User: How does this starting minibinder sit on its target, a bacterial acetyltransferase?

Target: MHLFAKNSAKLTAYCRIIPEQDGVHIGRVLVTEEARGTGFAKKLMAQALTICQQQWQSENVYVQAQAYLQDFYQSLGFKPISEVYLEDGIPHLDMVKGE

Starting design: QFRVARPGDPSYEEDLRLIRAFLEEQVPKSVRRRLAAGFSPRIVLRFARAFLRYTLSPAAYARAKARGERTEVASSLFVEV

Predicted complex (target, then binder):
Amino acid sequence: MHLFAKNSAKLTAYCRIIPEQDGVHIGRVLVTEEARGTGFAKKLMAQALTICQQQWQSENVYVQAQAYLQDFYQSLGFKPISEVYLEDGIPHLDMVKGE
Amino acid sequence: QFRVARPGDPSYEEDLRLIRAFLEEQVPKSVRRRLAAGFSPRIVLRFARAFLRYTLSPAAYARAKARGERTEVASSLFVEV
Repeated sequence: MHLFAKNSAKLTAYCRIIPEQDGVHIGRVLVTEEARGTGFAKKLMAQALTICQQQWQSENVYVQAQAYLQDFYQSLGFKPISEVYLEDGIPHLDMVKGE
Repeated sequence: QFRVARPGDPSYEEDLRLIRAFLEEQVPKSVRRRLAAGFSPRIVLRFARAFLRYTLSPAAYARAKARGERTEVASSLFVEV
């Protein structure tokens, strides 16, 4: 399932919502350069979480995040569930938001 | 403002075309930023391919998951907030 924001004929933000056996995963969060630093990615994620609650209300929601985005996801109520790990030299961690 | 696209929606194919156009515009910008930051071109290209492929092909995503690939991590480099 794709979640996106559209302004007239142009997208401004995008993410992917994927139900898995272990819960729901959100990823591929991307906003335009004009939308970065405005809080719009947080609004997109809040909408994604609302959809997850409405459609999969008992499921945990997971992200596989670059480590430098930890504070962003924590501001949405996600918590770390792994140590930092490297994928091709790029630091990541797994995070969860539960009920 | 916020829209959802699911397989089976009447607008799905049109929404997917708009999503593809957006990613094809934005991912190359992210690629350029990562190269300027000193990332290996091989790594950046692998992440860009994974981002596009696993986003736009549910079948490719499912097959990679079945092989044990870390499909969400492989798509993560171009997340921007």

Model: The binder's opening strand pairs with the target's His2 and Phe4, and its first helix covers the sheet around Tyr14. Its second helix meets the target's Asp88 and Ile90, while its tail runs past Gln66, Arg28 and Val29. All structures and outcomes here are computed predictions, not measurements. Edited residues are the binder's, and the partners they touch are the target's.

User: What about glutamate in place of Ala5, tryptophan in place of Phe39 and methionine in place of Leu77?

Model: Ala5 rests against His2, and the other two against Ile90. This step ranks far worse. Trp39 still touches Ile90, but Glu5 and Met77 keep only backbone hydrogen bonds. Lost packing may matter, though no edit is isolated.

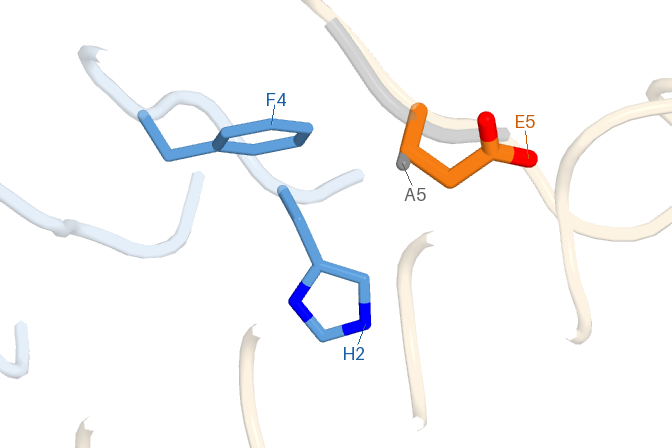
Glutamate in place of Ala5 near target His2 and Phe4, with the old side chain gray, the new orange and the target's residues blue. Each close-up shows one of several predicted models, with close polar atoms joined by dashes; the description keeps to bonds found in a majority of the models.

User: And tyrosine in place of Arg3?

Model: Arg3 lies against Phe4 and the positively charged Lys6. Predicted affinity increases, making this the best design so far. Tyr3 keeps both contacts, probably while relieving charge repulsion.

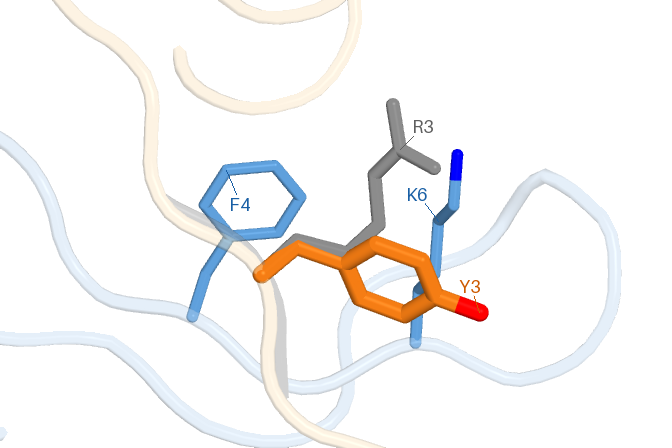
Tyrosine in place of Arg3, beside target Phe4 and Lys6.

User: What does proline in place of Val73 do?

Model: Val73 nestles among Gln64, Tyr85, Glu87 and His92. The variant is predicted to bind more weakly, so valine stays. Pro73 reaches only Glu87, suggesting a poorer fit in this version of the loop.

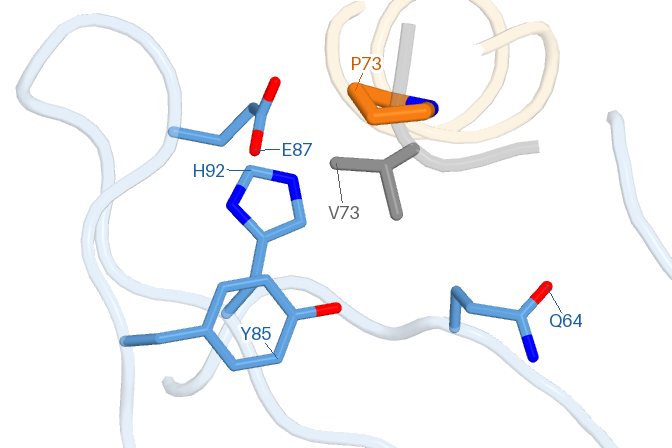
Proline in place of Val73, with target Gln64, Tyr85, Glu87 and His92.

User: Suppose that proline comes with arginine in place of Glu13 and leucine in place of Ser75?

Model: Glu13 has no steady partner, and Ser75 hydrogen-bonds to Arg28. The predicted effect is negative. Arg13 finds no partner, Leu75 touches Arg28 without the bond, and Pro73 again reaches only Glu87, so the loop may still sit poorly.

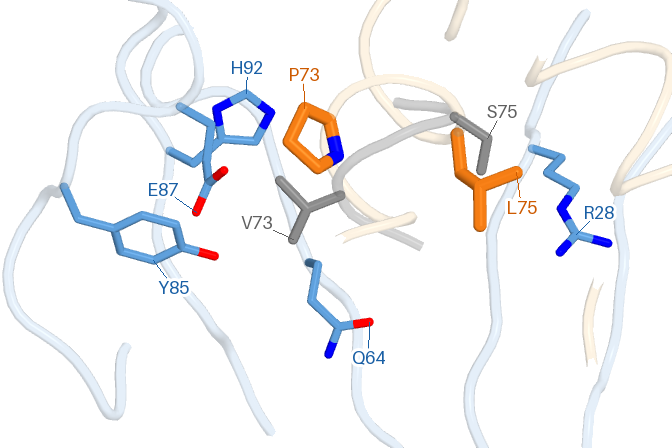
Proline in place of Val73 and leucine in place of Ser75, near target Arg28 and Glu87.

User: How about alanine in place of Phe47?

Model: Phe47 leans on Asp88 and Ile90. Predicted affinity decreases. Ala47 touches neither, presumably because a methyl group cannot span the gap.

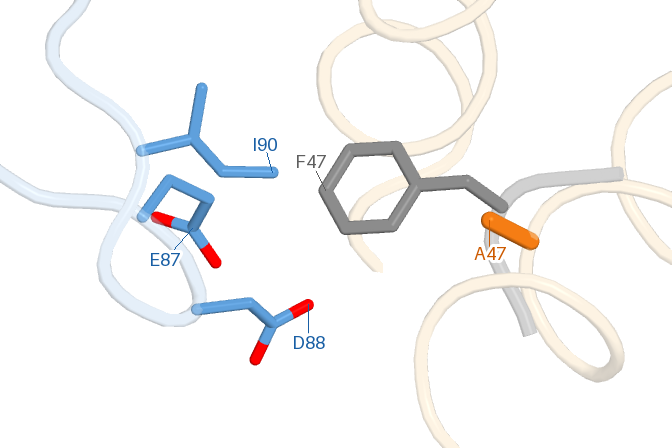
Alanine in place of Phe47, near target Asp88 and Ile90.

User: And tryptophan in place of Arg70?

Model: Arg70 hydrogen-bonds to Tyr85 and forms a salt bridge with Asp94. This step ranks worse. Trp70 makes no lasting contact, and the binder's Glu72 loses its salt bridge to Arg28. The bulky ring may disturb the loop.

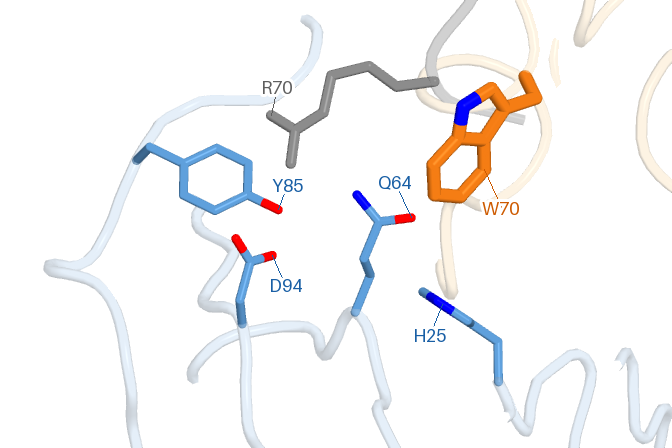
Tryptophan in place of Arg70, near target Tyr85 and Asp94.

User: What about glutamate in place of Ile43, methionine in place of Ser76 and serine in place of Glu80?

Model: Ile43 touches Asp88, and Ser76 hydrogen-bonds to Gln66 and His92. Glu80 pairs its backbone with Val29 and Val31, and its charge with Arg36. By the model, this variant is far less likely to bind. Glu43 and Met76 lack steady partners, and Ser80 merely touches Val29. Lost polar bonds and an acid near Asp88 could both contribute.

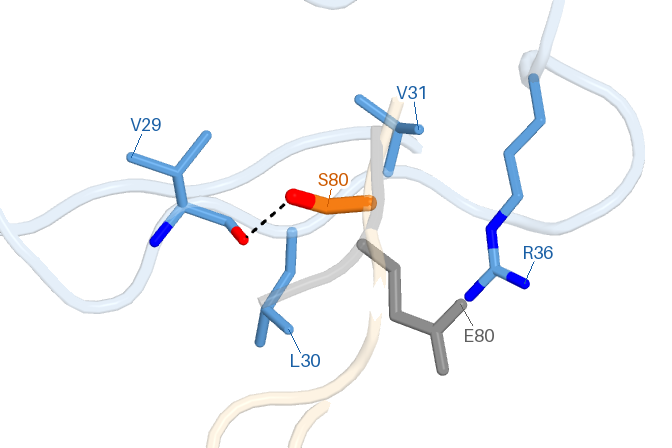
Serine in place of Glu80, with target Val29, Val31 and Arg36.

User: And methionine in place of Arg70, proline in place of Val73 and leucine in place of Ser75?

Model: Arg70 holds Tyr85 and Asp94, Val73 sits by Gln64 and His92, and Ser75 bonds to Arg28. The trio is predicted to bind more tightly and is carried forward. Met70 has no steady partner and Leu75 rests on Arg28, while Pro73 now keeps valine's contacts and adds a backbone hydrogen bond to His92. Proline's fit seems to depend on its neighbours.

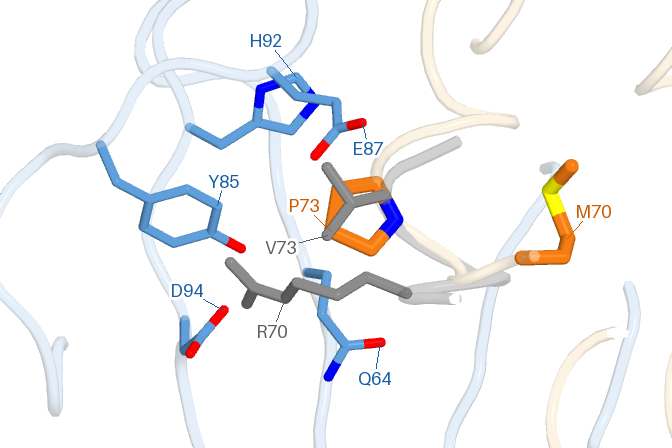
Proline in place of Val73 and methionine in place of Arg70, near target Tyr85, His92 and Asp94.

User: What does asparagine in place of Ala5 do?

Model: Ala5 pairs with His2 along the strand. The predicted effect is negative. Asn5 keeps that pairing and adds Phe4, but the binder's Leu16 leaves His2. A larger, polar side chain may crowd this spot.

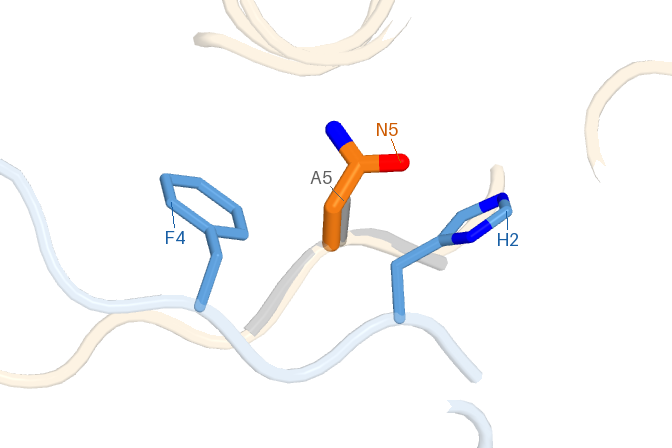
Asparagine in place of Ala5, beside target His2 and Phe4.

User: How about methionine in place of Phe39, glutamine in place of Phe47 and arginine in place of Tyr54?

Model: Both phenylalanines touch Ile90, Phe47 also meets Asp88, and Tyr54 has a backbone hydrogen bond to Arg28. This step ranks worse. Met39 retains Ile90, Gln47 leaves it and hydrogen-bonds to Asp88, and Arg54 bonds to Arg16 instead. The new polar bond may not repay the lost nonpolar contact.

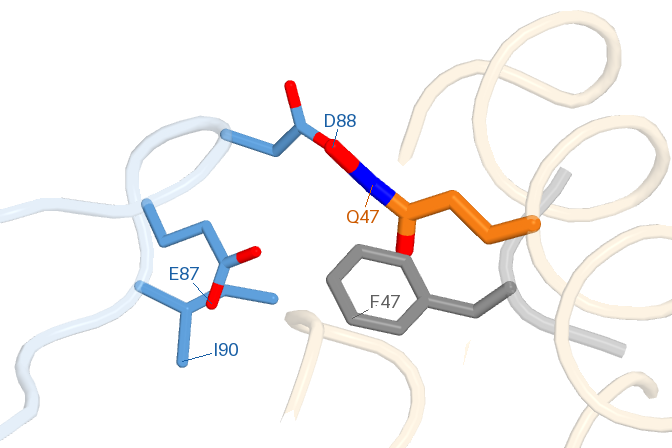
Glutamine in place of Phe47, near target Asp88 and Ile90.

User: And serine in place of Asp15, tyrosine in place of Phe39 and arginine in place of Val81?

Model: Asp15 touches Phe4, and Phe39 touches Ile90. Val81 tucks against Ala41 and Phe72, its backbone bonded to Gly37. Predicted affinity decreases sharply. Ser15 and Tyr39 keep their partners, but Arg81 lies against Leu69 and Phe72, losing Gly37 and Ala41. A long, charged side chain probably suits this nonpolar niche poorly.

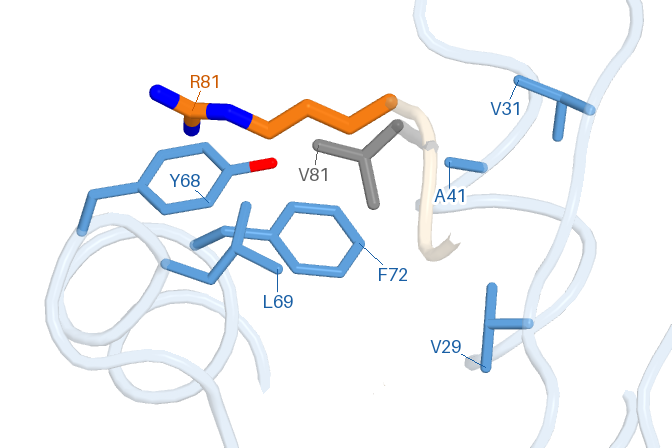
Arginine in place of Val81, with target Ala41, Leu69 and Phe72.

User: What about asparagine in place of Phe22?

Model: Phe22 covers Leu11 through Tyr14, plus Leu30. The variant is predicted to bind far more weakly. Asn22 hydrogen-bonds to the backbone of Ala9 and Leu11 but uncovers most of the patch, which apparently needs a broad hydrophobic partner.

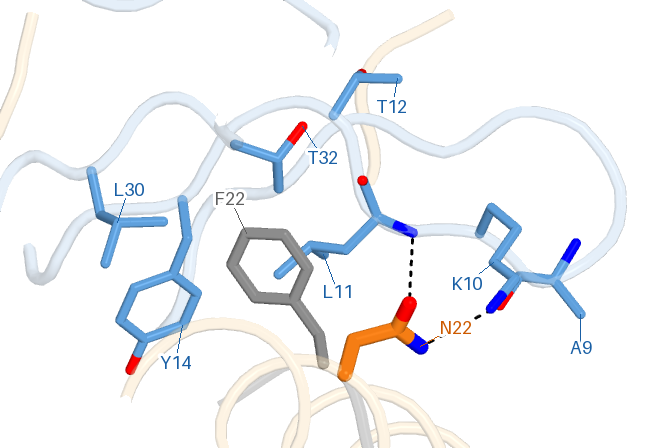
Asparagine in place of Phe22, near target Ala9, Leu11, Tyr14 and Leu30.

User: And arginine in place of Glu13 alone?

Model: Glu13 has no lasting target contact. Predicted affinity is essentially unchanged, and the edit is not kept. Arg13 has none either, which likely explains why reversing the charge matters little.

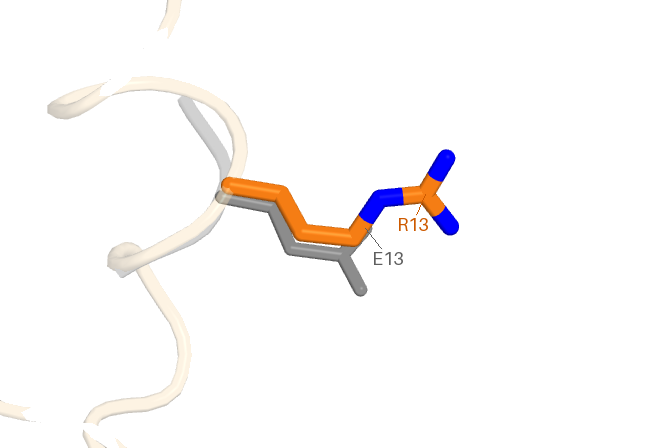
Arginine in place of Glu13, with no target residue close enough to draw.

User: How about isoleucine in place of Arg6, valine in place of Phe39 and leucine in place of Val79?

Model: Arg6 touches Met1, Phe39 touches Ile90, and Val79 fits among Arg28, Val29 and Leu69. The predicted effect is strongly negative. Ile6 loses Met1, Val39 only grazes Ile90, and Leu79 trades Arg28 for Tyr73. Any of these losses could be responsible.

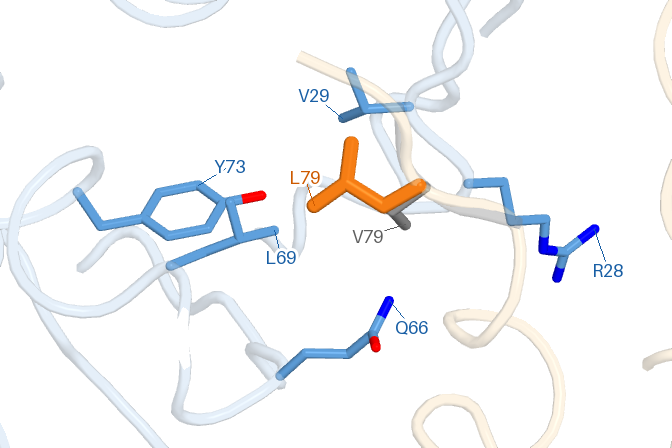
Leucine in place of Val79, with target Arg28, Val29, Leu69 and Tyr73.

User: And aspartate in place of Pro7, arginine in place of Glu13 and leucine in place of Phe47?

Model: Only Phe47 has steady partners, Asp88 and Ile90. This step ranks better and becomes the best design so far. Leu47 keeps just Asp88, Asp7 and Arg13 have no steady partners, and the binder's Tyr12 now reaches His2. These contacts do not clearly explain the gain.

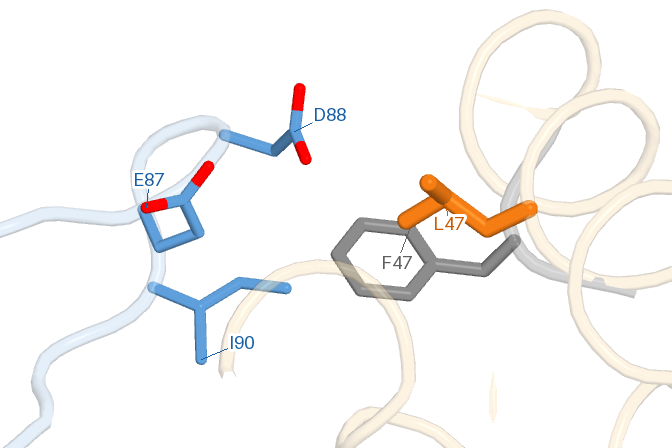
Leucine in place of Phe47, near target Asp88 and Ile90.

User: What about tryptophan in place of Tyr3, tyrosine in place of Leu23 and glutamine in place of Val79?

Model: Tyr3 lies on Phe4 and Lys6, Leu23 brushes Tyr14 and Leu30, and Val79 meets Arg28, Val29 and Leu69. The result ranks far worse. Trp3 adds the target's Ala5, Tyr23 packs more closely and bonds to Arg28's backbone, and Gln79 exchanges Arg28 and Val29 for hydrogen bonds to Gln64, Tyr68 and Tyr73. Burying a polar amide may cost more than those bonds return, though the edits cannot be separated.

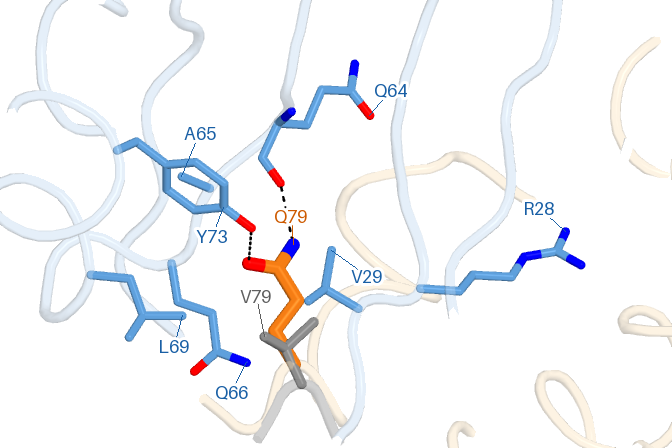
Glutamine in place of Val79, near target Val29, Gln64, Leu69 and Tyr73.

User: Which design is best overall?

Model: It carries Tyr3, Asp7, Arg13, Leu47, Met70, Pro73 and Leu75, and ranks far better than the start, with a confidently predicted interface.

Final design: QFYVARDGDPSYREDLRLIRAFLEEQVPKSVRRRLAAGFSPRIVLRLARAFLRYTLSPAAYARAKARGEMTEPALSLFVEV

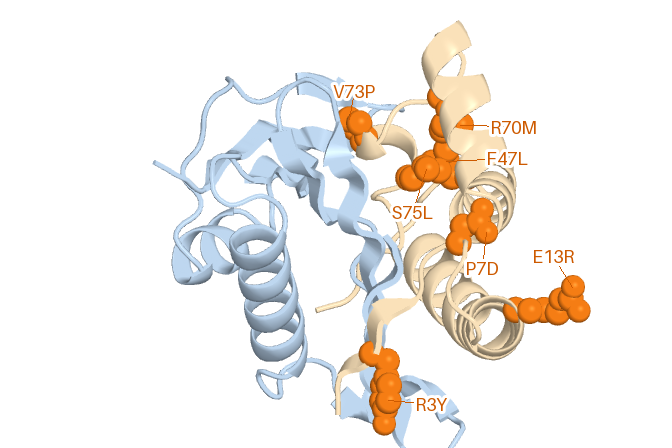
The final complex, with the target pale blue, the binder pale orange and the changed side chains as orange spheres.

User: What does this target want from a binder?

Model: The predictions favor a paired strand with uncharged Tyr3 beside the target's Lys6, and small Ala5 against its His2. In the binder's helices, they favor aromatic Phe22 over the target's Tyr14 patch and a sizeable nonpolar residue at position 47.

In the binder's tail, the evidence comes mostly from grouped edits. It favors Met70, Pro73 and Leu75 together, compact valines at 79 and 81, and the polar bonds of Ser76 and Glu80. The predictions argue against enlarging Ala5, placing tryptophan at 70, introducing Pro73 alone, or trading hydrophobic packing for extra hydrogen bonds.